# Editing a minibinder against a galactosamine-specific EIIB protein

The target was the D-galactosamine-specific EIIB component (Man family) of a phosphotransferase system from Bacillota: MGEPNILLTRIDNRLIHGQVGVTWTMTLGANLILVADDVVADDTLQQQLMSVTAQSSGAGVRFFTIQKTIDVIHKASPNQKIFIVCRTPQVVRKLVEGGVPIKEVNVGNMHFDKGKHALSKKVYVDDKDLEDLQAIQAAGVEVYIQDVPGDMKEHIK

The starting design was a minibinder of 91 residues: MLNELLERAMDLVEAVQVQEDAESFKEAMIKLFKLFIKIAKKIGDDEFRKEIRKLYEELQKMDDIEELKKLLKKLVTVFAKHALEYLKKQQ

Folding the sequences together gives this model.
């Protein structure tokens, strides 16, 4: 198989629970949402809820561990237009370092927590988050903050 | 409007899951049941409404958090089944 058709990889602490995930899926024209998350891969309750969200966008959905994603991504059909959703920069870094051919990363929603500071209204990071984002950039991947498709891209320095 | 209700449903399930005692868990579940009834009415699914009411009767008898957690899983399963069937028909 050739290179997988990954339309976008998005970091969102809520994965696809929110309306924003539906909007991104539809705007991208994705037909497959790939949730790469070790916890959700084994959580049938969350998978059921996210499947409803994915169906409202018209896309199929798969729930894989990080390692499963790395293992199978190159087997994707060229007809699969893949939107990858990850909870954190650490997950995306593992995918990139594992050989998943991610070309651009959208930082969408990262919640406030103790020890984090704002990069934008909806993106809070600590030093580890920044280190992971910088490592992704150093691998040649475009990284930008954008909450919804109509917003301006804000690149991370 | 249906997408907004679906998002609120996901938010409420998350709010239920974080409750650590049976009383708070049960109160949060009541809000979720009310929303699912609203969704059932909006999509015109009488069987969904009947299943929700049956599970609500079970809720009223429960005081144990482990039983409440099992009921939450049953409720979400019923919701997902009916919501997916409805959404597939719209395509």
């Amino acid at each position: 198989m050739g290179e997988p058709n990954i339309l976008l990889t998005r970091i969102d602490n809520r994965l696809i629970h929110g309306q924003v995930g539906v909007t991104w899926t539809m705007t991208l024209g994705a037909n497959l949402i790939l949730v790469a998350d070790d916890v959700v891969a084994d959580d049938t309750l969350q998978q059921q809820l996210m499947s409803v969200t994915a169906q409202s966008s018209g896309a199929g959905v798969r729930f894989f561990t990080i390692q499963k994603t790395i293992d199978v991504i190159h087997k994707a059909s060229p007809n699969q237009k893949i939107f990858i959703v990850c909870r954190t920069p650490q997950v995306v870094r593992k995918l990139v370092e594992g050989g998943v051919p991610i070309k651009e990363v959208n930082v969408g929603n990262m919640h406030f927590d103790k020890g984090k500071h704002a990069l934008s209204k909806k993106v809070y990071v600590d030093d580890k988050d920044l280190e992971d984002l910088q490592a992704i950039q150093a691998a040649g991947v475009e990284v930008y903050i954008q909450d919804v498709p109509g917003d301006m891209k804000e690149h991370i320095k | 409007m249906l997408n907004e209700l679906l998002e609120r449903a996901m938010d409420l399930v998350e709010a239920v899951q974080v409750q650590e005692d049976a009383e708070s868990f049960k109160e949060a579940m009541i809000k979720l049941f009310k929303l699912f009834i609203k969704i059932a009415k909006k999509i015109g699914d009488d069987e969904f409404r009947k299943e929700i009411r049956k599970l609500y009767e079970e809720l009223q008898k429960m005081d144990d958090i482990e039983e409440l957690k099992k009921l939450l899983k049953k409720l979400v399963t019923v919701f997902a089944k009916h919501a997916l069937e409805y959404l597939k028909k719209q395509q």

The site on the target had two parts. A helical stretch offered the hydrophobic side chains of Leu45, Leu49, Met50 and Val52, bordered by the polar Gln46, Gln48, Gln55 and Ser56. Beside it lay a loop carrying Arg14, His17 and Gly18. The binder laid helices 1 and 4 over the helical stretch, and helix 1 also reached the loop.

None of these binders was made or assayed, and all structures and binding effects are predictions. Each mutant was built on and compared with the baseline, the best design up to that point.

## 1. Leu72Arg

Leu72, on binder helix 4, rested against target Leu45. The predicted verdict on Leu72Arg was a greatly impaired binder, and the starting design remained the baseline.

Arg72 only grazed Leu45. Two leucines can bury each other's hydrocarbon surface, whereas arginine ends in a charged group that needs water or a polar partner. The edit probably gave up a valuable hydrophobic contact and got nothing in return.

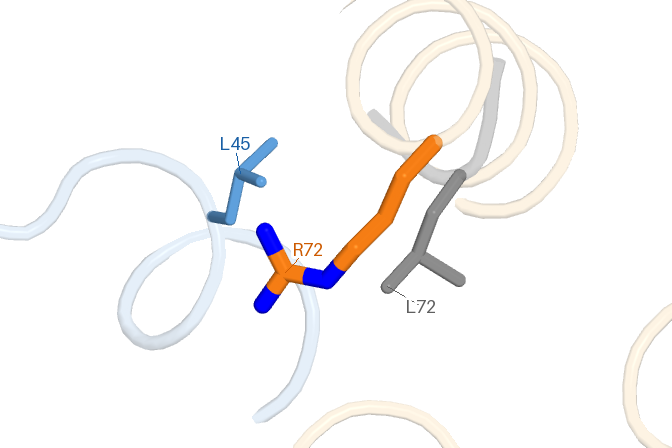
Leu72Arg beside target Leu45, with the old side chain in gray, the new one in orange and the target in blue. Only one of the repeated predictions is pictured each time, with dashes for its possible hydrogen bonds; only those that persist from model to model count as bonds in the text.

## 2. Asp11Asn and Leu84Tyr

On binder helix 1, Asp11 formed a salt bridge with target Arg14. On helix 4, Leu84 touched target Val52 and Gln55. Carrying Asp11Asn and Leu84Tyr, the binder was predicted to bind less readily, so neither edit was kept.

Asn11 still hydrogen-bonded to Arg14, but without the attraction of opposite charges. Tyr84 left Val52 and lay against Gln55, forming a hydrogen bond with it. Binder Ala80 also lost contact with target Gln48, as did binder Lys88 with Gln55. The missing charge or the bulky ring could have been responsible, and the paired edits could not be judged separately.

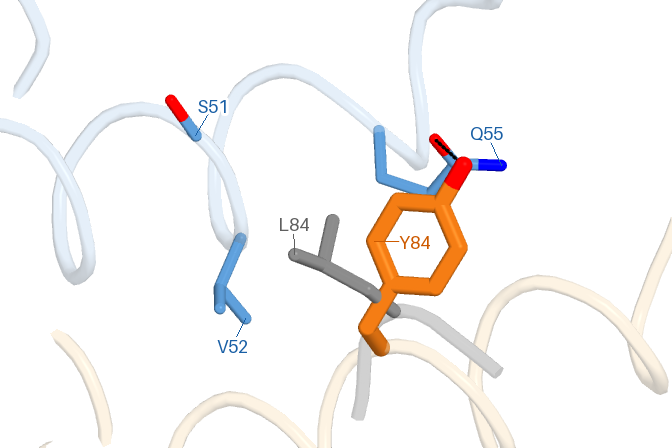
Leu84Tyr with target Ser51, Val52 and Gln55.

## 3. Lys88Met

Lys88, near the end of binder helix 4, leaned on target Gln55. As a result of Lys88Met, predicted affinity was neither gained nor lost, and the baseline stood.

Met88 leaned on Gln55 too. Both side chains are long and flexible, so the lysine's positive charge seemed to matter little here.

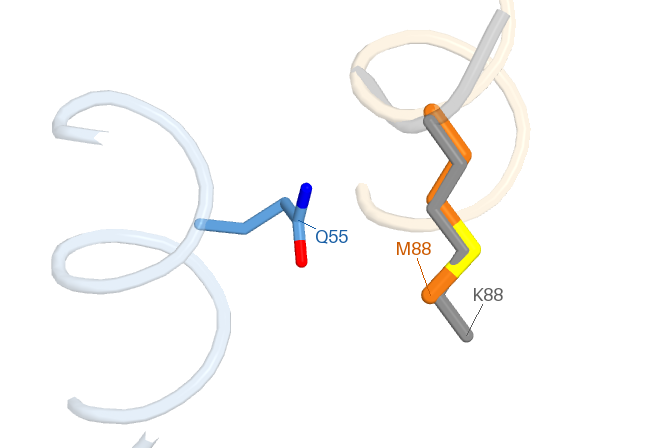
Lys88Met next to target Gln55.

## 4. Leu87Val

Leu87, on binder helix 4, touched target Val52, Gln55 and Ser56. When Leu87Val was introduced, the prediction was tighter binding, and this mutant became the baseline.

The shorter valine kept Gln55 and Ser56 but no longer reached Val52. Contacts also changed along binder helix 1. Glu7 gained a hydrogen bond to target His17, the Met10 backbone gained one to Gln46, and Gln17 gained one to Asp43, while the Met10 side chain left His17. A smaller residue at position 87 may have let the whole binder settle differently, with the benefit arising far from the edit.

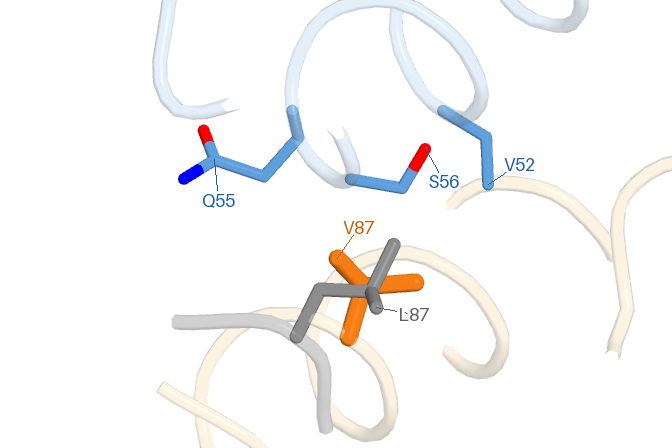
Leu87Val with target Val52, Gln55 and Ser56.

## 5. Asn3Ser and Ala80Leu

In the new baseline, Asn3 on binder helix 1 hydrogen-bonded to target Ser56, and Ala80 on helix 4 sat against target Gln48. Applied together, Asn3Ser and Ala80Leu yielded a much looser binder in the prediction, and both were dropped.

Ser3 made no lasting contact, while Leu80 spread across Gln48, Leu49 and Val52. The recently gained hydrogen bonds from binder Glu7 and Met10 disappeared, as did a contact between binder Lys73 and target Leu45. Met10 returned to target His17, and binder Gln17 bonded to Gln46. The leucine may have wedged the binder out of position despite touching more of the target, although losing Asn3 could also have contributed.

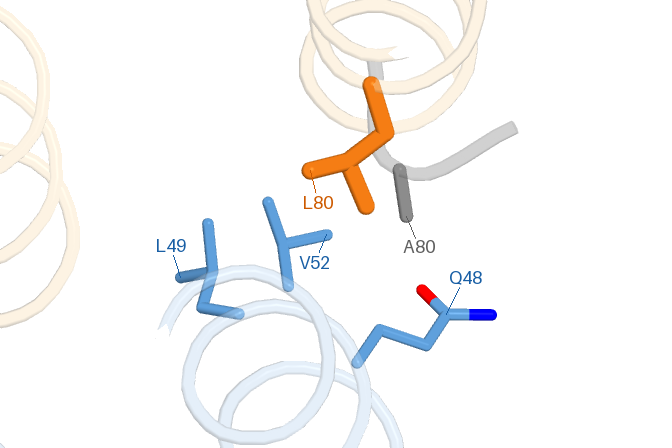
Ala80Leu with target Gln48, Leu49 and Val52.

## 6. Glu7Asp and Leu84Ser

Glu7, on binder helix 1, formed a salt bridge with target Arg14, lay against His17, and hydrogen-bonded to His17 and the Gly18 backbone. Leu84, on helix 4, still touched target Val52 and Gln55. For Glu7Asp with Leu84Ser, the computed verdict was an improved binder. Both edits joined Leu87Val in the baseline.

Asp7 kept the contact with His17 and the bond to Gly18. It gave up the salt bridge and the His17 hydrogen bond, but its backbone bonded to Arg14. Ser84 left Val52 and formed backbone and side-chain hydrogen bonds with Gln55, while binder Lys88 and Gln91 loosened their hold on that residue.

Tyr84 had also traded Val52 for a bond to Gln55, so a compact polar residue may suit this spot better than a large one. Both replacements came with a second edit, however, and the gain here could belong to Asp7, Ser84 or the pair.

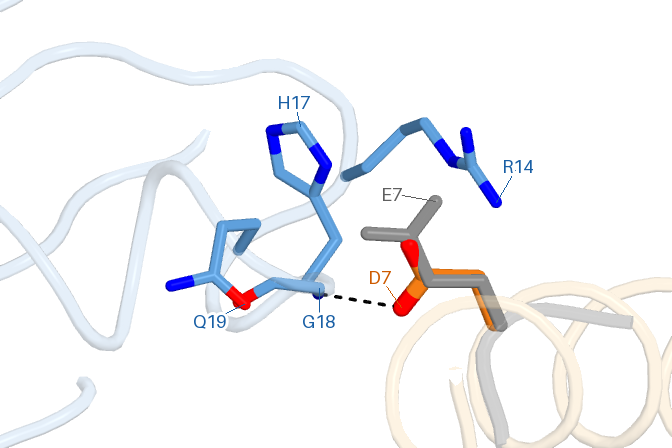
Glu7Asp with target Arg14, His17, Gly18 and Gln19.

## 7. Leu6Tyr

Leu6, on binder helix 1, nestled against target Val52. With Leu6Tyr, the binder was expected to bind less readily, and the edit was discarded.

Tyr6 touched the same valine, so the contacts alone did not explain the decline. A rigid ring with a polar tip may fit this hydrophobic spot less comfortably than leucine.

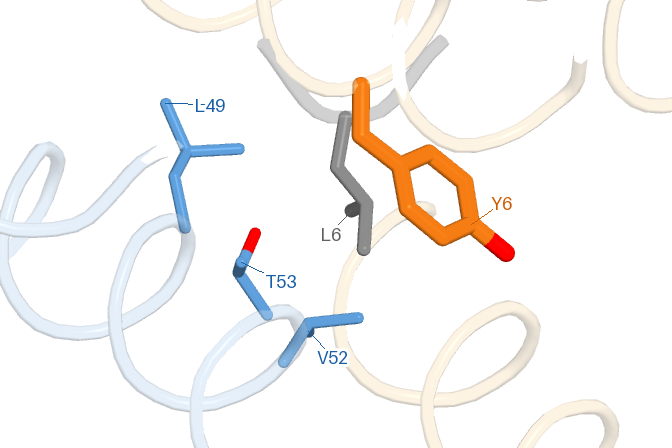
Leu6Tyr with target Leu49, Val52 and Thr53.

## 8. Met10Arg and Lys61Gly

Met10, on binder helix 1, lay over target Leu49 and Met50 and bonded to Gln46 through its backbone. Lys61, on helix 3, had no persistent contact with the target. Met10Arg and Lys61Gly left predicted affinity about where it was, and the baseline did not change.

Arg10 preserved the methionine's contacts and added hydrogen bonds to Gln46 and to the backbone of target Arg14 and Ile16. Gly61 stayed clear of the target. Unlike Arg72, this arginine found polar partners for its tip, which probably helped it to be tolerated.

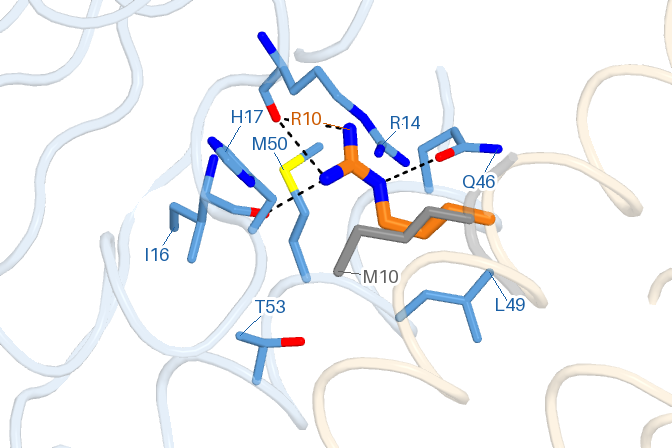
Met10Arg with target Arg14, Ile16, His17, Gln46, Leu49, Met50 and Thr53.

## 9. Arg49Lys and Lys88Ala

Arg49, on binder helix 3, did not engage the target, and Lys88 on helix 4 now only brushed target Gln55. When Arg49Lys and Lys88Ala were introduced, modelled binding held steady. Neither was carried forward.

Lys49 preserved a positive charge outside the interface, and Ala88 was as marginal a neighbor to Gln55 as the lysine had been. Apparently neither position had much to lose.

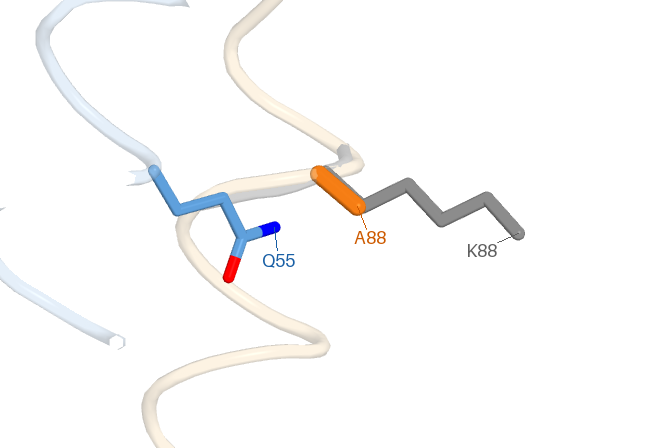
Lys88Ala next to target Gln55.

## 10. Lys88Ala

This mutant changed only binder Lys88, with its faint contact to target Gln55. Applied alone, Lys88Ala yielded a binder predicted to be equivalent to the baseline, which was retained.

Ala88 again skimmed Gln55, and binder Asn3 lost a contact with target Gly18 at no evident cost. Since methionine and alanine had each stood in for lysine, position 88 appeared to contribute little.

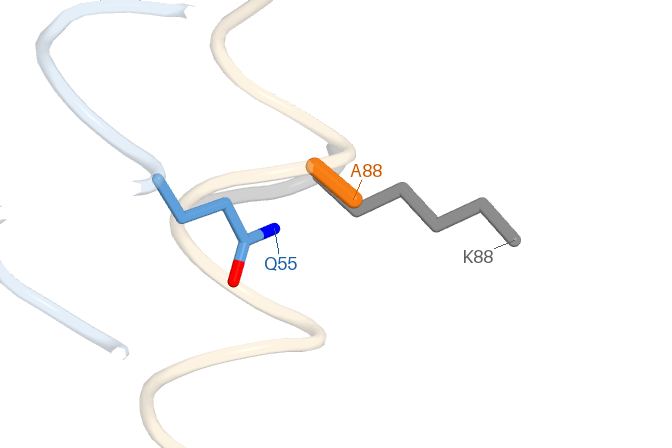
Lys88Ala beside target Gln55.

## 11. Val76Leu

Val76, on binder helix 4, fitted among target Leu45, Gln48 and Leu49. The predicted verdict on Val76Leu was a severely impaired binder, and the baseline kept its valine.

Leu76 touched only Leu45. Valine branches right beside the backbone, whereas leucine branches one carbon farther out. That extra reach probably could not be accommodated, so a seemingly conservative swap spoiled a close fit.

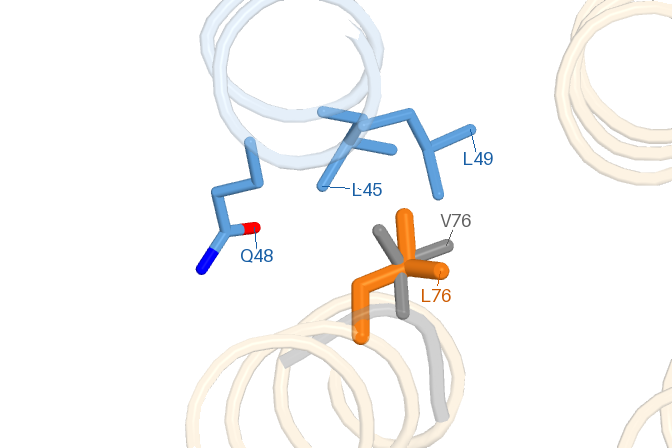
Val76Leu with target Leu45, Gln48 and Leu49.

## 12. Met10Arg and Lys38Arg

Binder Met10 still covered target Leu49 and Met50, with its backbone bonded to Gln46. Lys38, on binder helix 2, lay outside the interface. Bearing Met10Arg and Lys38Arg, the binder was predicted to bind much as before, and neither edit was adopted.

Arg10 made the same hydrogen bonds as in mutant 8 and stayed on Leu49 and Met50, this time also resting against Gln46. Arg38 kept the lysine's charge and likewise found no target partner.

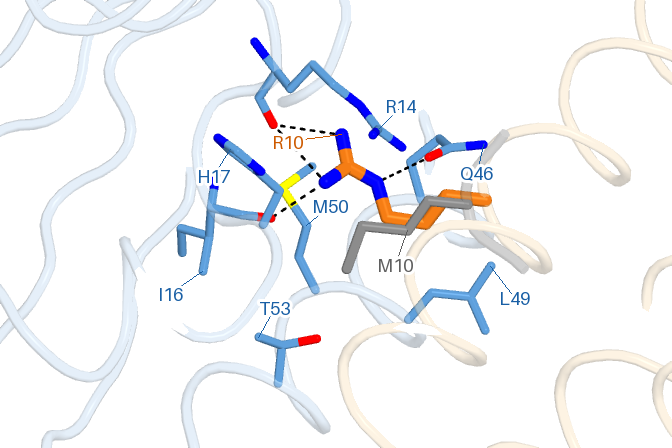
Met10Arg among target Arg14, Ile16, His17, Gln46, Leu49, Met50 and Thr53.

## 13. Met10Arg

Here the only residue replaced was binder Met10, the neighbor of target Gln46, Leu49 and Met50. As a result of Met10Arg, computed affinity neither rose nor fell appreciably, so methionine stayed.

The arginine's stem again covered Leu49 and Met50 while its tip bonded to Gln46 and the backbone of Arg14 and Ile16. With no second edit to mask an effect, these added bonds evidently brought no net gain. They may only have repaid the cost of drawing a charged group out of water.

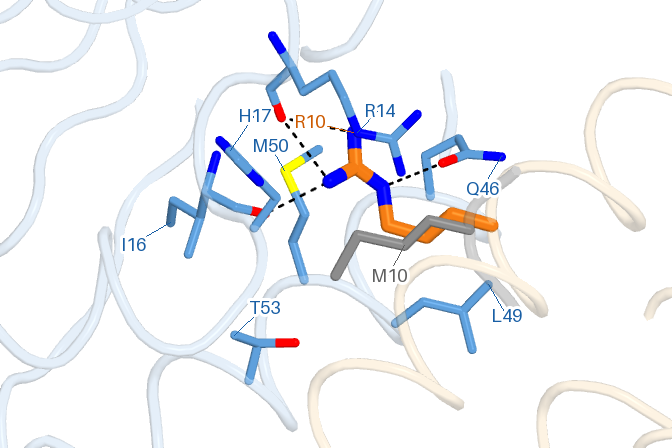
Met10Arg shown with target Arg14, Ile16, His17, Gln46, Leu49, Met50 and Thr53.

## 14. Glu14Asp

Glu14, on binder helix 1, had formed a salt bridge with target Arg14 in the starting design, but by now only grazed target Gln46. Introducing Glu14Asp gave steady binding in the model, and the baseline was unchanged.

Asp14 hydrogen-bonded to Gln46 but also sat close to the negative charge of target Asp43. The bond and the repulsion may have roughly cancelled.

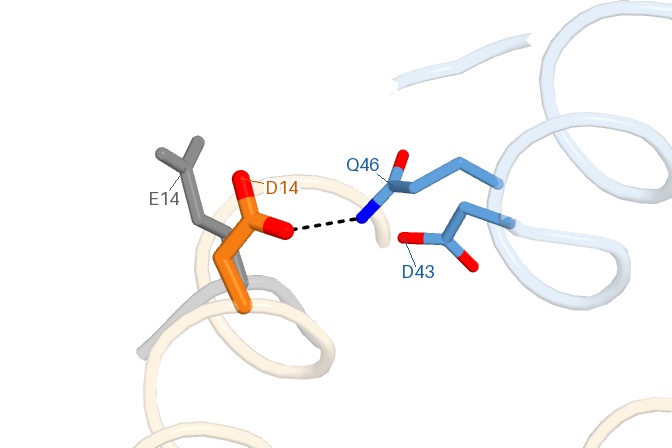
Glu14Asp with target Asp43 and Gln46.

## 15. Thr77Ser

Thr77, on binder helix 4, hydrogen-bonded to target Gln48. Thr77Ser yielded a binder with about the same predicted affinity as the baseline, and it was not kept.

Ser77 retained a hydroxyl group but made only slight contact with Gln48. The lost bond was probably worth little, as is common where water can take over.

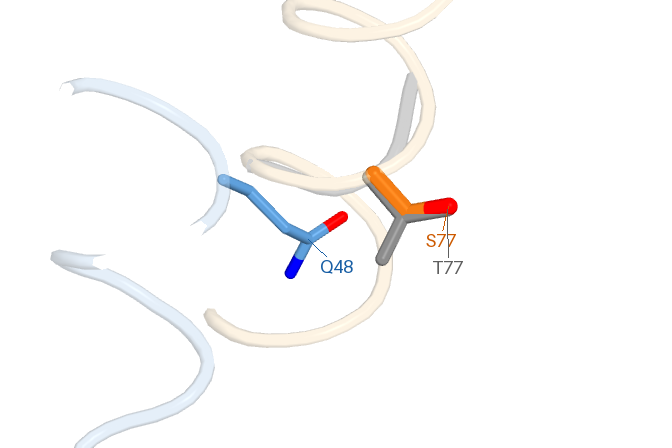
Thr77Ser next to target Gln48.

## The final design

The best design overall was mutant 6, carrying Glu7Asp, Leu84Ser and Leu87Val: MLNELLDRAMDLVEAVQVQEDAESFKEAMIKLFKLFIKIAKKIGDDEFRKEIRKLYEELQKMDDIEELKKLLKKLVTVFAKHASEYVKKQQ

It fared far better than the starting design in the predictions, and its interface was modelled with confidence.

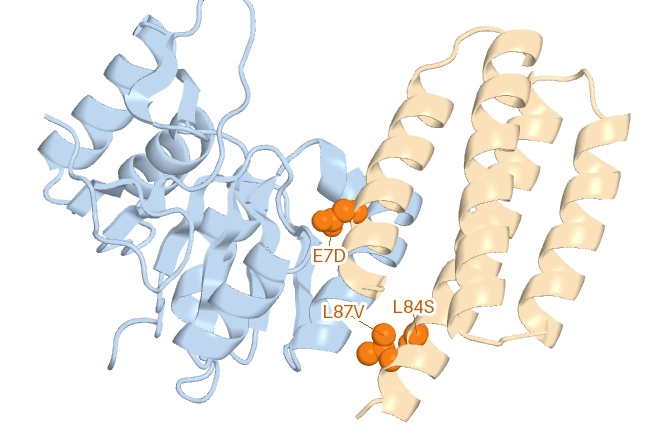
The whole final complex, with the target in pale blue, the binder in pale orange and the side chains that differ from the start as orange spheres.

## What this target wants from a binder

The predictions favored a close hydrophobic fit over target Leu45, Leu49 and Val52. Binder Leu72 and Val76 were especially sensitive, and leucine was preferred at position 6. Val13, Phe79 and Ala83 completed this surface but were never varied. Position 10 accepted methionine or arginine, both long enough to cover target Leu49 and Met50.

Near target Gln55 and Ser56, the predictions favored smaller binder side chains: valine at 87 and, with less certainty, serine at 84. At the target loop, the best design placed Asp7 by His17 and Gly18 and paired Asp11 with Arg14, although neither position was tested alone. Binder positions 14, 77 and 88 tolerated the changes tried.

The edits to avoid, by these predictions, were arginine at 72 and extra bulk at 6 or 76, and possibly extra bulk at 80 or 84 and loss of the charge at 11. Overall, the predictions favored side chains sized to the available space, and added contacts or hydrogen bonds did not reliably help.